Antibody Fv variants against the thiamine biosynthesis protein ThiS

The site on ThiS from Actinomycetes posed a mixed chemical problem: nonpolar side chains from a helix and nearby strands lay among polar groups and exposed backbone. A binder had to cover the former without stranding the latter away from water or a partner. None of these binders was made or assayed, and all structures and outcomes were computed.

Target sequence: MQIVVNGETAQVKDNLTIAQLVAQLYGSDSGFGIAVAIGDDVLKRAQWESTIICDGDKIEILSAVQGG

Starting Fv: VH: QLQLQESGPGLVKPSETLTLTCTVSGGSVDSEFVLWVWIRQPPGKGLEWIGHITPYGITFYNPSLKSRVTVSVDTSKNQFSLKLNSVAATDTALYYCARFEAEGDGTSIEIWGQGTLVTVSS VL: QSALTQPASVSGSPGQSITISCTGTSSEMGDNNFVSWYQQHPGKAPELMIYKDSERPSGVSDRFSGSKSGNTASLTISGLQAEDEADYYCSSNIYGVRYVFGGGTKLTVL

This is the structural model for those sequences.
């Protein structure tokens, strides 16, 4: 299925979770310092493992460090 | 010692599909927290990222190429591959495969293949 | 996708320091978009010299240093040597979603 991550199109397999996406991009320990949103909804880190990505989802990966 | 070796045709005709394969030895394409990457360099010009794939099959492509490019992994052969459709003379380049770290703050270990020259000519 | 902006060439004499700049947009060069620097000798694959803006891989001389401020990254080579004559590329890693290389800089040691 096709999704959009930070404005870029990605092809992913069915049943991919947000936790799996983050692990693939940052490694299992490297989700620190980032936040994830689907559409306008920022996900709590506790939701990452249970949130299954749907076809056409627009995902934003953001720095958790506030502008200075 | 982990090594990457590109293989494929050196000559491809315009409008045809270029297929390249990168064979991974001394390690596994299923290794966690890595990215399998294709980069090219036209003769006398700079480096251009083509795309990459994660061990879980997540792919990202250069926006200028995304309509024509496919990257895939074959775990049974310990390989990953590049397909580039509808090639033109401007696709003539040295093609590299590489292993990058999949950490979002960059990479500390990178392994590149030697590169393989692909010429697109009638 | 446009390349990050680097000077086409720089030159220096043995023993001098030189700096190569790399500039992109704010979306390409933000705080979590780490810059790497590569050295490429003729006929060879690129070799990683700097990662995470300023870190050196094991085996890379401390004559090579990197920094980033705003949308500009810099590679500085001190104590310039003839073997440093090569092409140099920056790259930015944009959340693992996209990579962009600079256009390259030819360093000449006079």
């Amino acid at each position: 299925m096709q999704i959009v991550v930070n404005g870029e199109t990605a092809q992913v397999k069915d049943n991919l979770t947000i936790a799996q996406l983050v692990a693939q991009l940052y490694g299992s320990d490297s989700g620190f310092g980032i936040a994830v949103a689907i559409g306008d909804d920022v996900l709590k880190r506790a939701q990452w493992e249970s949130t299954i990505i749907c076809d056409g989802d627009k995902i934003e990966i953001l720095s958790a460090v506030q502008g200075g | 010692q982990l090594q990457l070796q590109e293989s494929g045709p050196g000559l491809v005709k315009p409008s045809e599909t270029l297929t390249l394969t990168c064979t991974v030895s001394g390690g596994s394409v299923d290794s966690e927290f890595v990215l399998w990457v294709w980069i090219r360099q036209p003769p006398g010009k700079g480096l251009e990222w083509i795309g990459h794939i994660t061990p879980y099959g997540i792919t990202f492509y250069n926006p200028s190429l995304k309509s024509r490019v496919t990257v895939s992994v074959d775990t049974s052969k310990n390989q990953f591959s590049l397909k580039l459709n509808s090639v033109a003379a401007t696709d003539t380049a040295l093609y590299y495969c590489a292993r990058f770290e999949a950490e979002g703050d960059g990479t500390s270990i990178e392994i590149w293949g030697q590169g393989t020259l692909v010429t697109v000519s009638s | 996708q446009s390349a990050l902006t680097q000077p086409a060439s720089v030159s220096g004499s043995p023993g001098q320091s030189i700096t190569i700049s790399c500039t992109g947009t704010s979306s390409e060069m933000g705080d979590n978009n780490f810059v790497s620097w590569y050295q490429q000798h003729p006929g060879k694959a690129p070799e990683l010299m700097i990662y995470k803006d300023s870190e050196r891989p094991s085996g890379v001389s401390d004559r090579f240093s990197g920094s980033k401020s705003g949308n500009t990254a810099s590679l500085t080579i001190s104590g310039l040597q003839a073997e440093d004559e090569a092409d140099y590329y920056c790259s930015s890693n944009i959340y693992g979603v996209r990579y962009v290389f600079g256009g390259g800089t030819k360093l000449t040691v006079l």

Binder residues carry HC for the heavy chain or LC for the light chain, and numbering runs sequentially along each chain, without an antibody scheme. At the start, HC CDR2 lay against the target's helix and the strand around Q11, while LC CDR3 reached target V5, E8, Y26 and I61. Each candidate was built on, and compared with, the best design so far.

HC F33L was predicted to be harmful. The CDR1 phenylalanine had rested on target G27 and S28, just past the helix. With leucine, the complex could not be placed reliably, so a need for a broad, flat ring against this loop was only an inference.

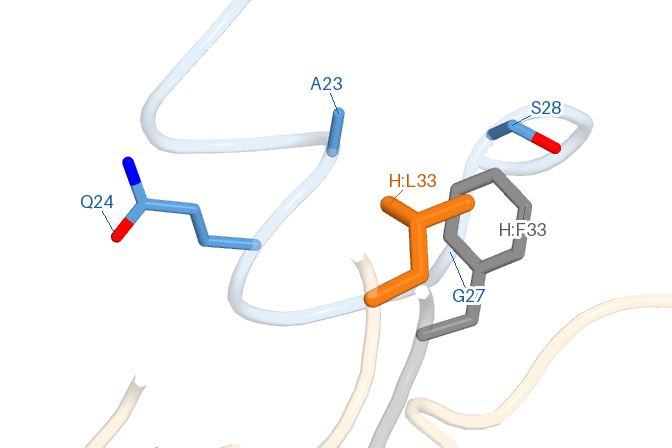
HC F33L near target A23, Q24, G27 and S28, with the old side chain gray, the new one orange and target residues blue. The close-ups each come from a single predicted structure, whose polar contacts are dashed; the discussion ignores those that don't recur across predictions.

The pair HC E103D/LC N32D was predicted to be damaging. HC E103 had only grazed target L25 and Y26, as LC N32 had target G33, I34 and S63. No dependable binding geometry emerged, and such marginal contacts did not explain the setback.

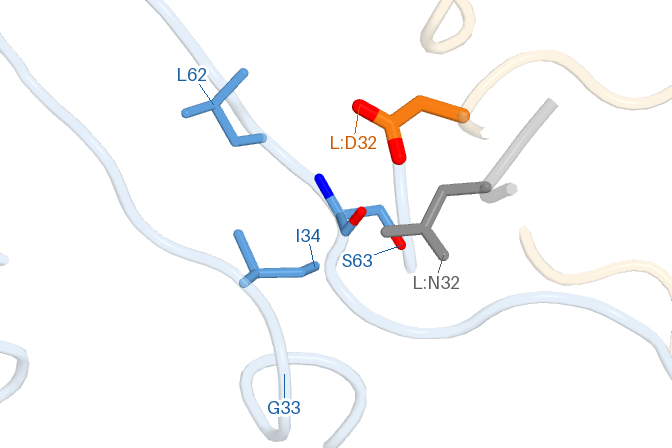
LC N32D with target G33, I34, L62 and S63.

HC E103I was predicted to be harmless, with no gain, and was not kept. The CDR3 isoleucine lay against target Y26 and made a backbone-to-backbone hydrogen bond with target L25. The acid appeared dispensable, but added contact did not itself make a better design.

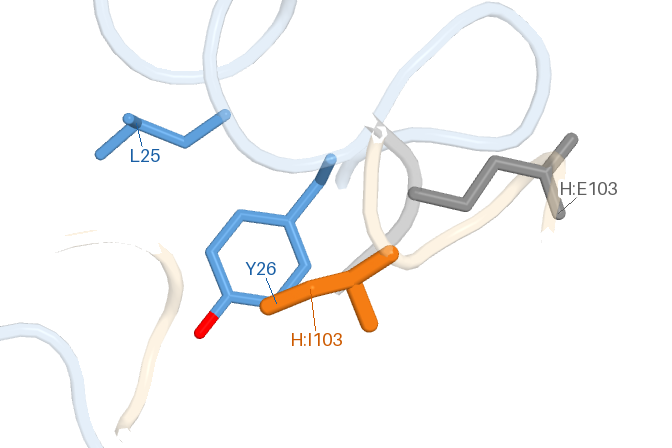
HC E103I beside target L25 and Y26.

A tyrosine at the next position, HC G104Y, was predicted to be harmful. The glycine had brushed target Y26, and the variant's placement was uncertain. The loop may have needed glycine's small size or backbone freedom.

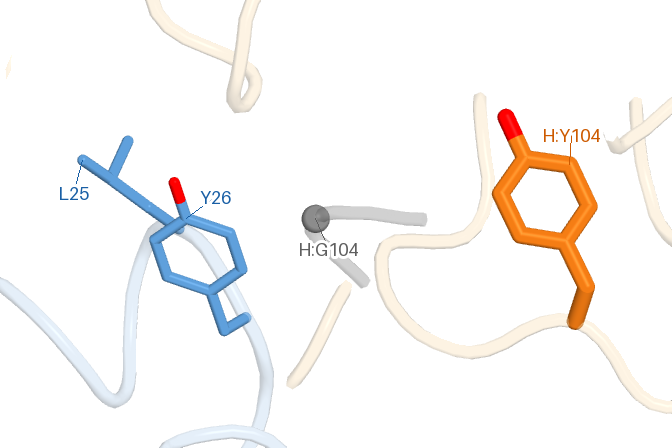
HC G104Y laid onto the earlier design's pose, with target L25 and Y26.

HC D105F was predicted to be highly advantageous and was carried forward. The CDR3 aspartate had held no steady contact, whereas phenylalanine reached target Y26, I61, L62 and S63. This largely nonpolar patch probably suited a ring better than a carboxylate, which is costly to take out of water. Elsewhere, HC F60 gained target E8 and T9, and LC Y95 traded packing against target Y26 for N6.

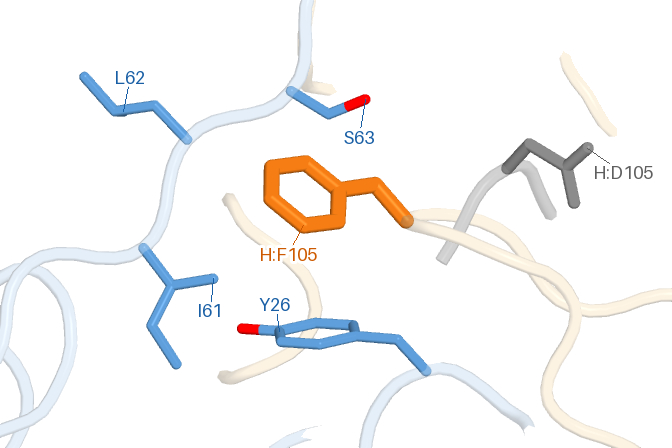
HC D105F with target Y26, I61, L62 and S63.

Together, HC L35H/F105L were predicted to be helpful, and both were kept. In CDR1, leucine had scarcely reached target Q24; histidine hydrogen-bonded to the backbone of target Q24 and L25 and leaned on L25. Backbone groups at a helix end often lack partners, which could favor a polar ring there. The smaller HC L105 retained only target Y26, and the extra contacts just gained by HC F60 and LC Y95 disappeared. Neither mutation was tried alone, so the credit belonged to the pair.

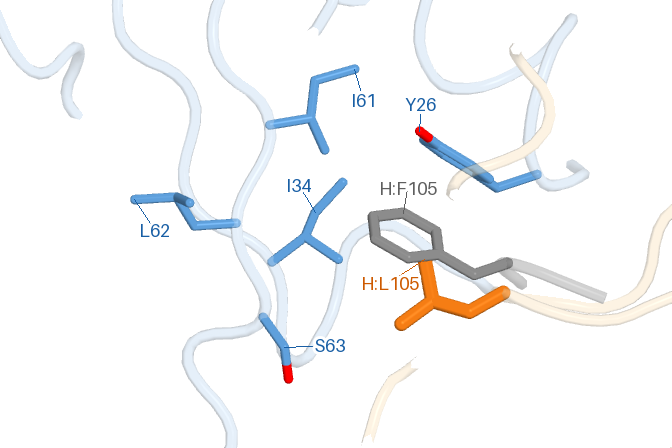
HC F105L with target Y26, I34, I61, L62 and S63.

HC H35R/P55L was predicted to be severely damaging. Arginine kept the hydrogen bond to the target's L25 backbone but lost the packing there and the bond to target Q24. In CDR2, leucine gave up proline's slight touch on Q24, and the neighboring HC Y56 lost its backbone bond to that residue. An overlong arginine, a loosened loop or both could have been responsible.

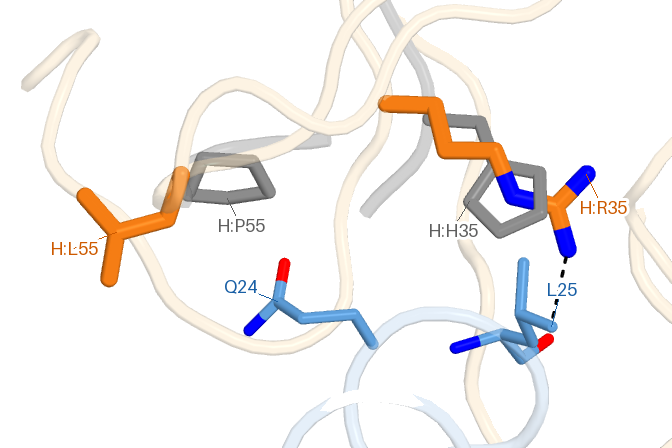
HC H35R/P55L beside target Q24 and L25.

The single mutation HC P55Y was predicted to be very harmful. Tyrosine made fuller contact with target Q24 than proline had, yet the hydrogen bonds from HC H35 to the target's L25 backbone and from the HC Y56 backbone to target Q24 were lost. Proline plausibly mattered for shaping the loop, consistent with both of its replacements.

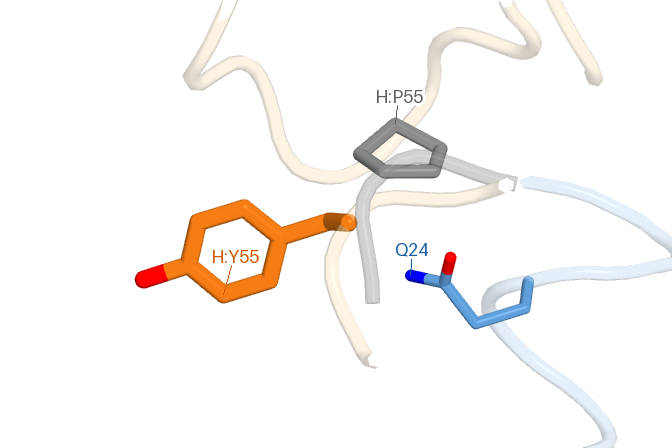
HC P55Y next to target Q24.

LC N32S/G96Q was predicted to be tolerated, leaving the best design so far unchanged. Serine in CDR1 gave up a hydrogen bond and most contact with target S63, while glutamine in CDR3 settled against target L25 and Y26, which glycine had only skimmed. HC F33 lost target A23, and LC V97 lost target L25. Gains and losses may have cancelled.

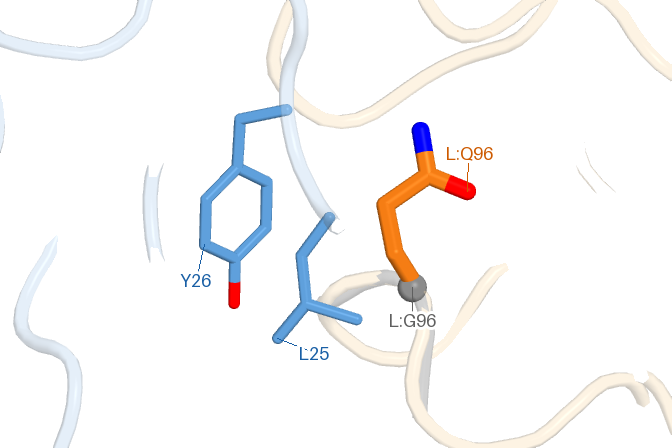
LC G96Q with target L25 and Y26.

The candidate HC F33N/F60W was predicted to be damaging. Asparagine stayed against target G27 and hydrogen-bonded to S28, but lacked the ring's packing on A23 and S28. Tryptophan kept target V5, A10 and L25 and added E8 and T9. The result fitted a preference for phenylalanine at HC 33, although tryptophan's bulk could also have contributed.

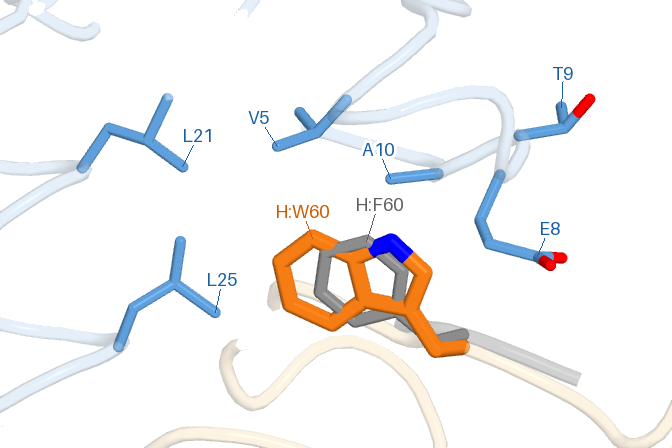
HC F60W among target V5, E8, T9, A10, L21 and L25.

In CDR2, HC T54L was predicted to be advantageous and became the best design so far. Threonine had touched and hydrogen-bonded to target Q24; leucine covered both Q24 and L25. Target Q24 also exchanged hydrogen-bond partners, losing HC H35 and the HC Y56 backbone while gaining HC E32 and the HC F33 backbone, and LC V97 left target L25. Better nonpolar cover of the helix, with the glutamine still satisfied, was a likely explanation. The HC Y56 bond to Q24 was evidently not essential.

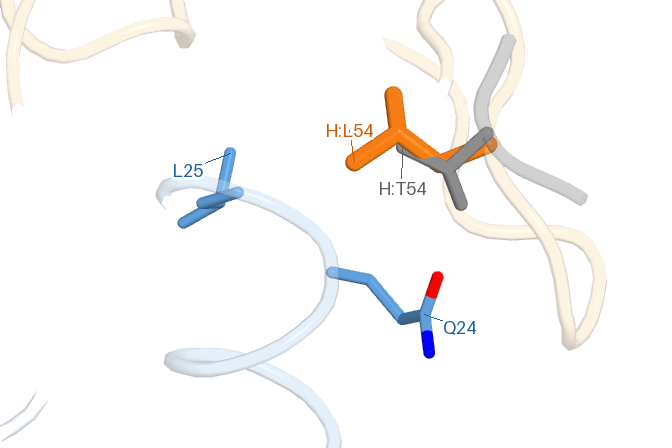
HC T54L beside target Q24 and L25.

Reversing a charge with LC R98E was predicted to be harmful. The CDR3 arginine had lain against target E8 in a salt bridge. Glutamate put two negative charges close together, presumably replacing attraction with repulsion.

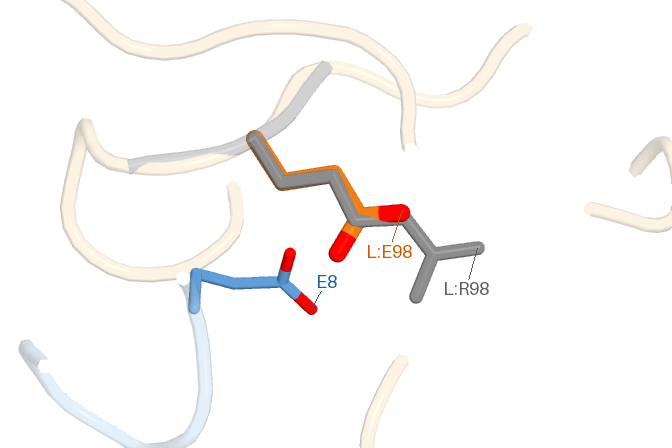
LC R98E near target E8.

HC H35A/G104V was predicted to be strongly damaging. Alanine lost histidine's packing and hydrogen bond at target L25, and valine lost the backbone-to-backbone bond that glycine by then made with target Y26. The contacts of HC E32 with target Q24, HC L105 with target Y26 and LC Y95 with target I61 also went, although LC Y95 gained target N6. Blame could not be divided, but both mutations removed bonds to the helix end.

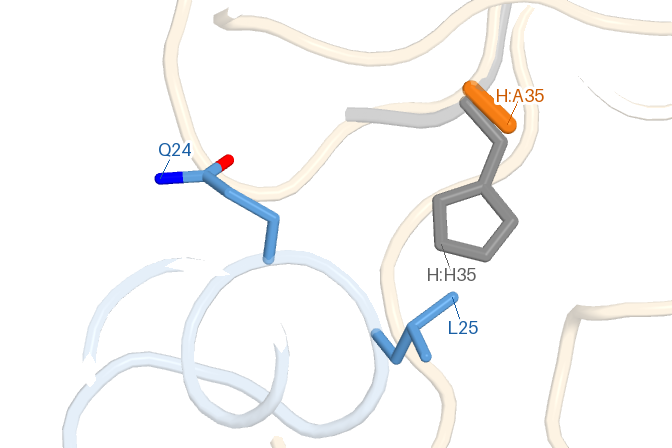
HC H35A with target Q24 and L25.

The combination HC G57M/LC D31H was predicted to be harmless but was not adopted. In HC CDR2, methionine lay on target K13, where glycine had grazed Q11, V12 and K13. In LC CDR1, histidine reached target Q66, where aspartate had lacked a steady partner. These peripheral contacts probably buried too little to matter.

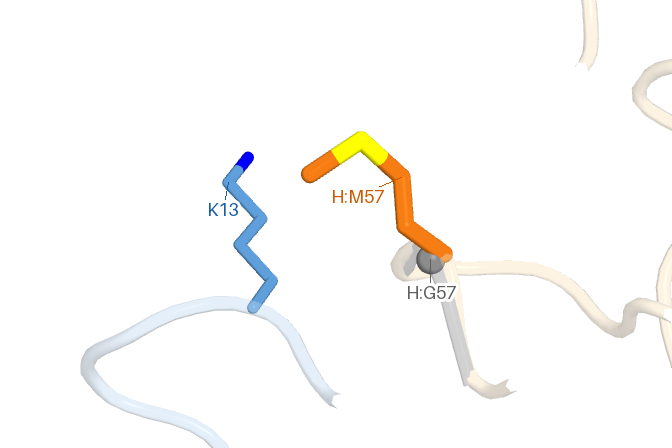
HC G57M beside target K13.

HC G57L was predicted to be tolerated, without benefit, and glycine stayed. Leucine only brushed target Q11 and V12, suggesting that this position had room for a side chain but little to offer one.

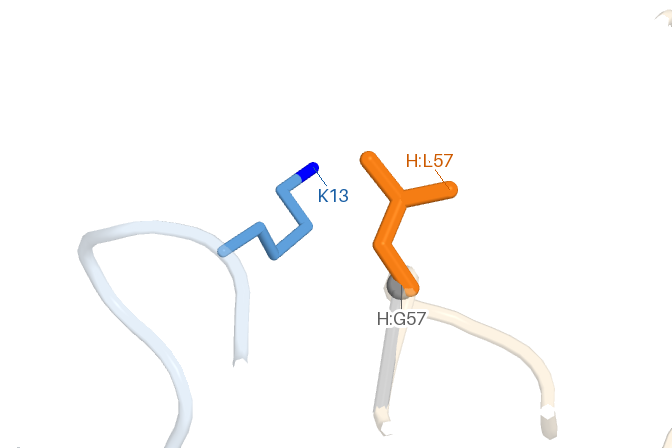
HC G57L near target K13.

The best design overall carried HC L35H/T54L/D105L with an unchanged light chain. It was predicted to be far better than the start, and its interface was modelled with confidence.

Final Fv: VH: QLQLQESGPGLVKPSETLTLTCTVSGGSVDSEFVHWVWIRQPPGKGLEWIGHILPYGITFYNPSLKSRVTVSVDTSKNQFSLKLNSVAATDTALYYCARFEAEGLGTSIEIWGQGTLVTVSS VL: QSALTQPASVSGSPGQSITISCTGTSSEMGDNNFVSWYQQHPGKAPELMIYKDSERPSGVSDRFSGSKSGNTASLTISGLQAEDEADYYCSSNIYGVRYVFGGGTKLTVL

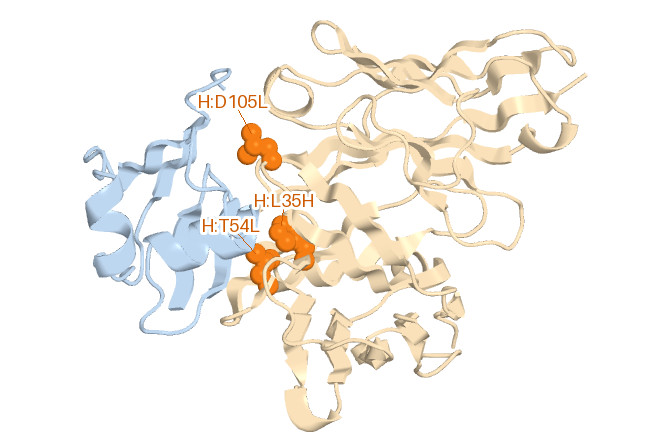
The final complex, with the target pale blue, the binder pale orange and the side chains of HC L35H/T54L/D105L as orange spheres.

The predictions favored a binder that enclosed target Q24, L25 and Y26 with nonpolar side chains while hydrogen-bonding to the backbone there. That meant leucine at HC 54, histidine at HC 35 paired with leucine at HC 105, and phenylalanine at HC 33. They also favored a positive charge at LC 98 facing target E8, and proline at HC 55 and glycine at HC 104, probably for loop shape. HC Y56, I58, T59 and F60 and LC Y95 and V97 supplied much of the remaining interface, though none was varied alone. The choices to avoid were aspartate at HC 105, an acid at LC 98, and bulky replacements for that proline or glycine. Extra contact at HC 57 or HC 103 brought no predicted advantage.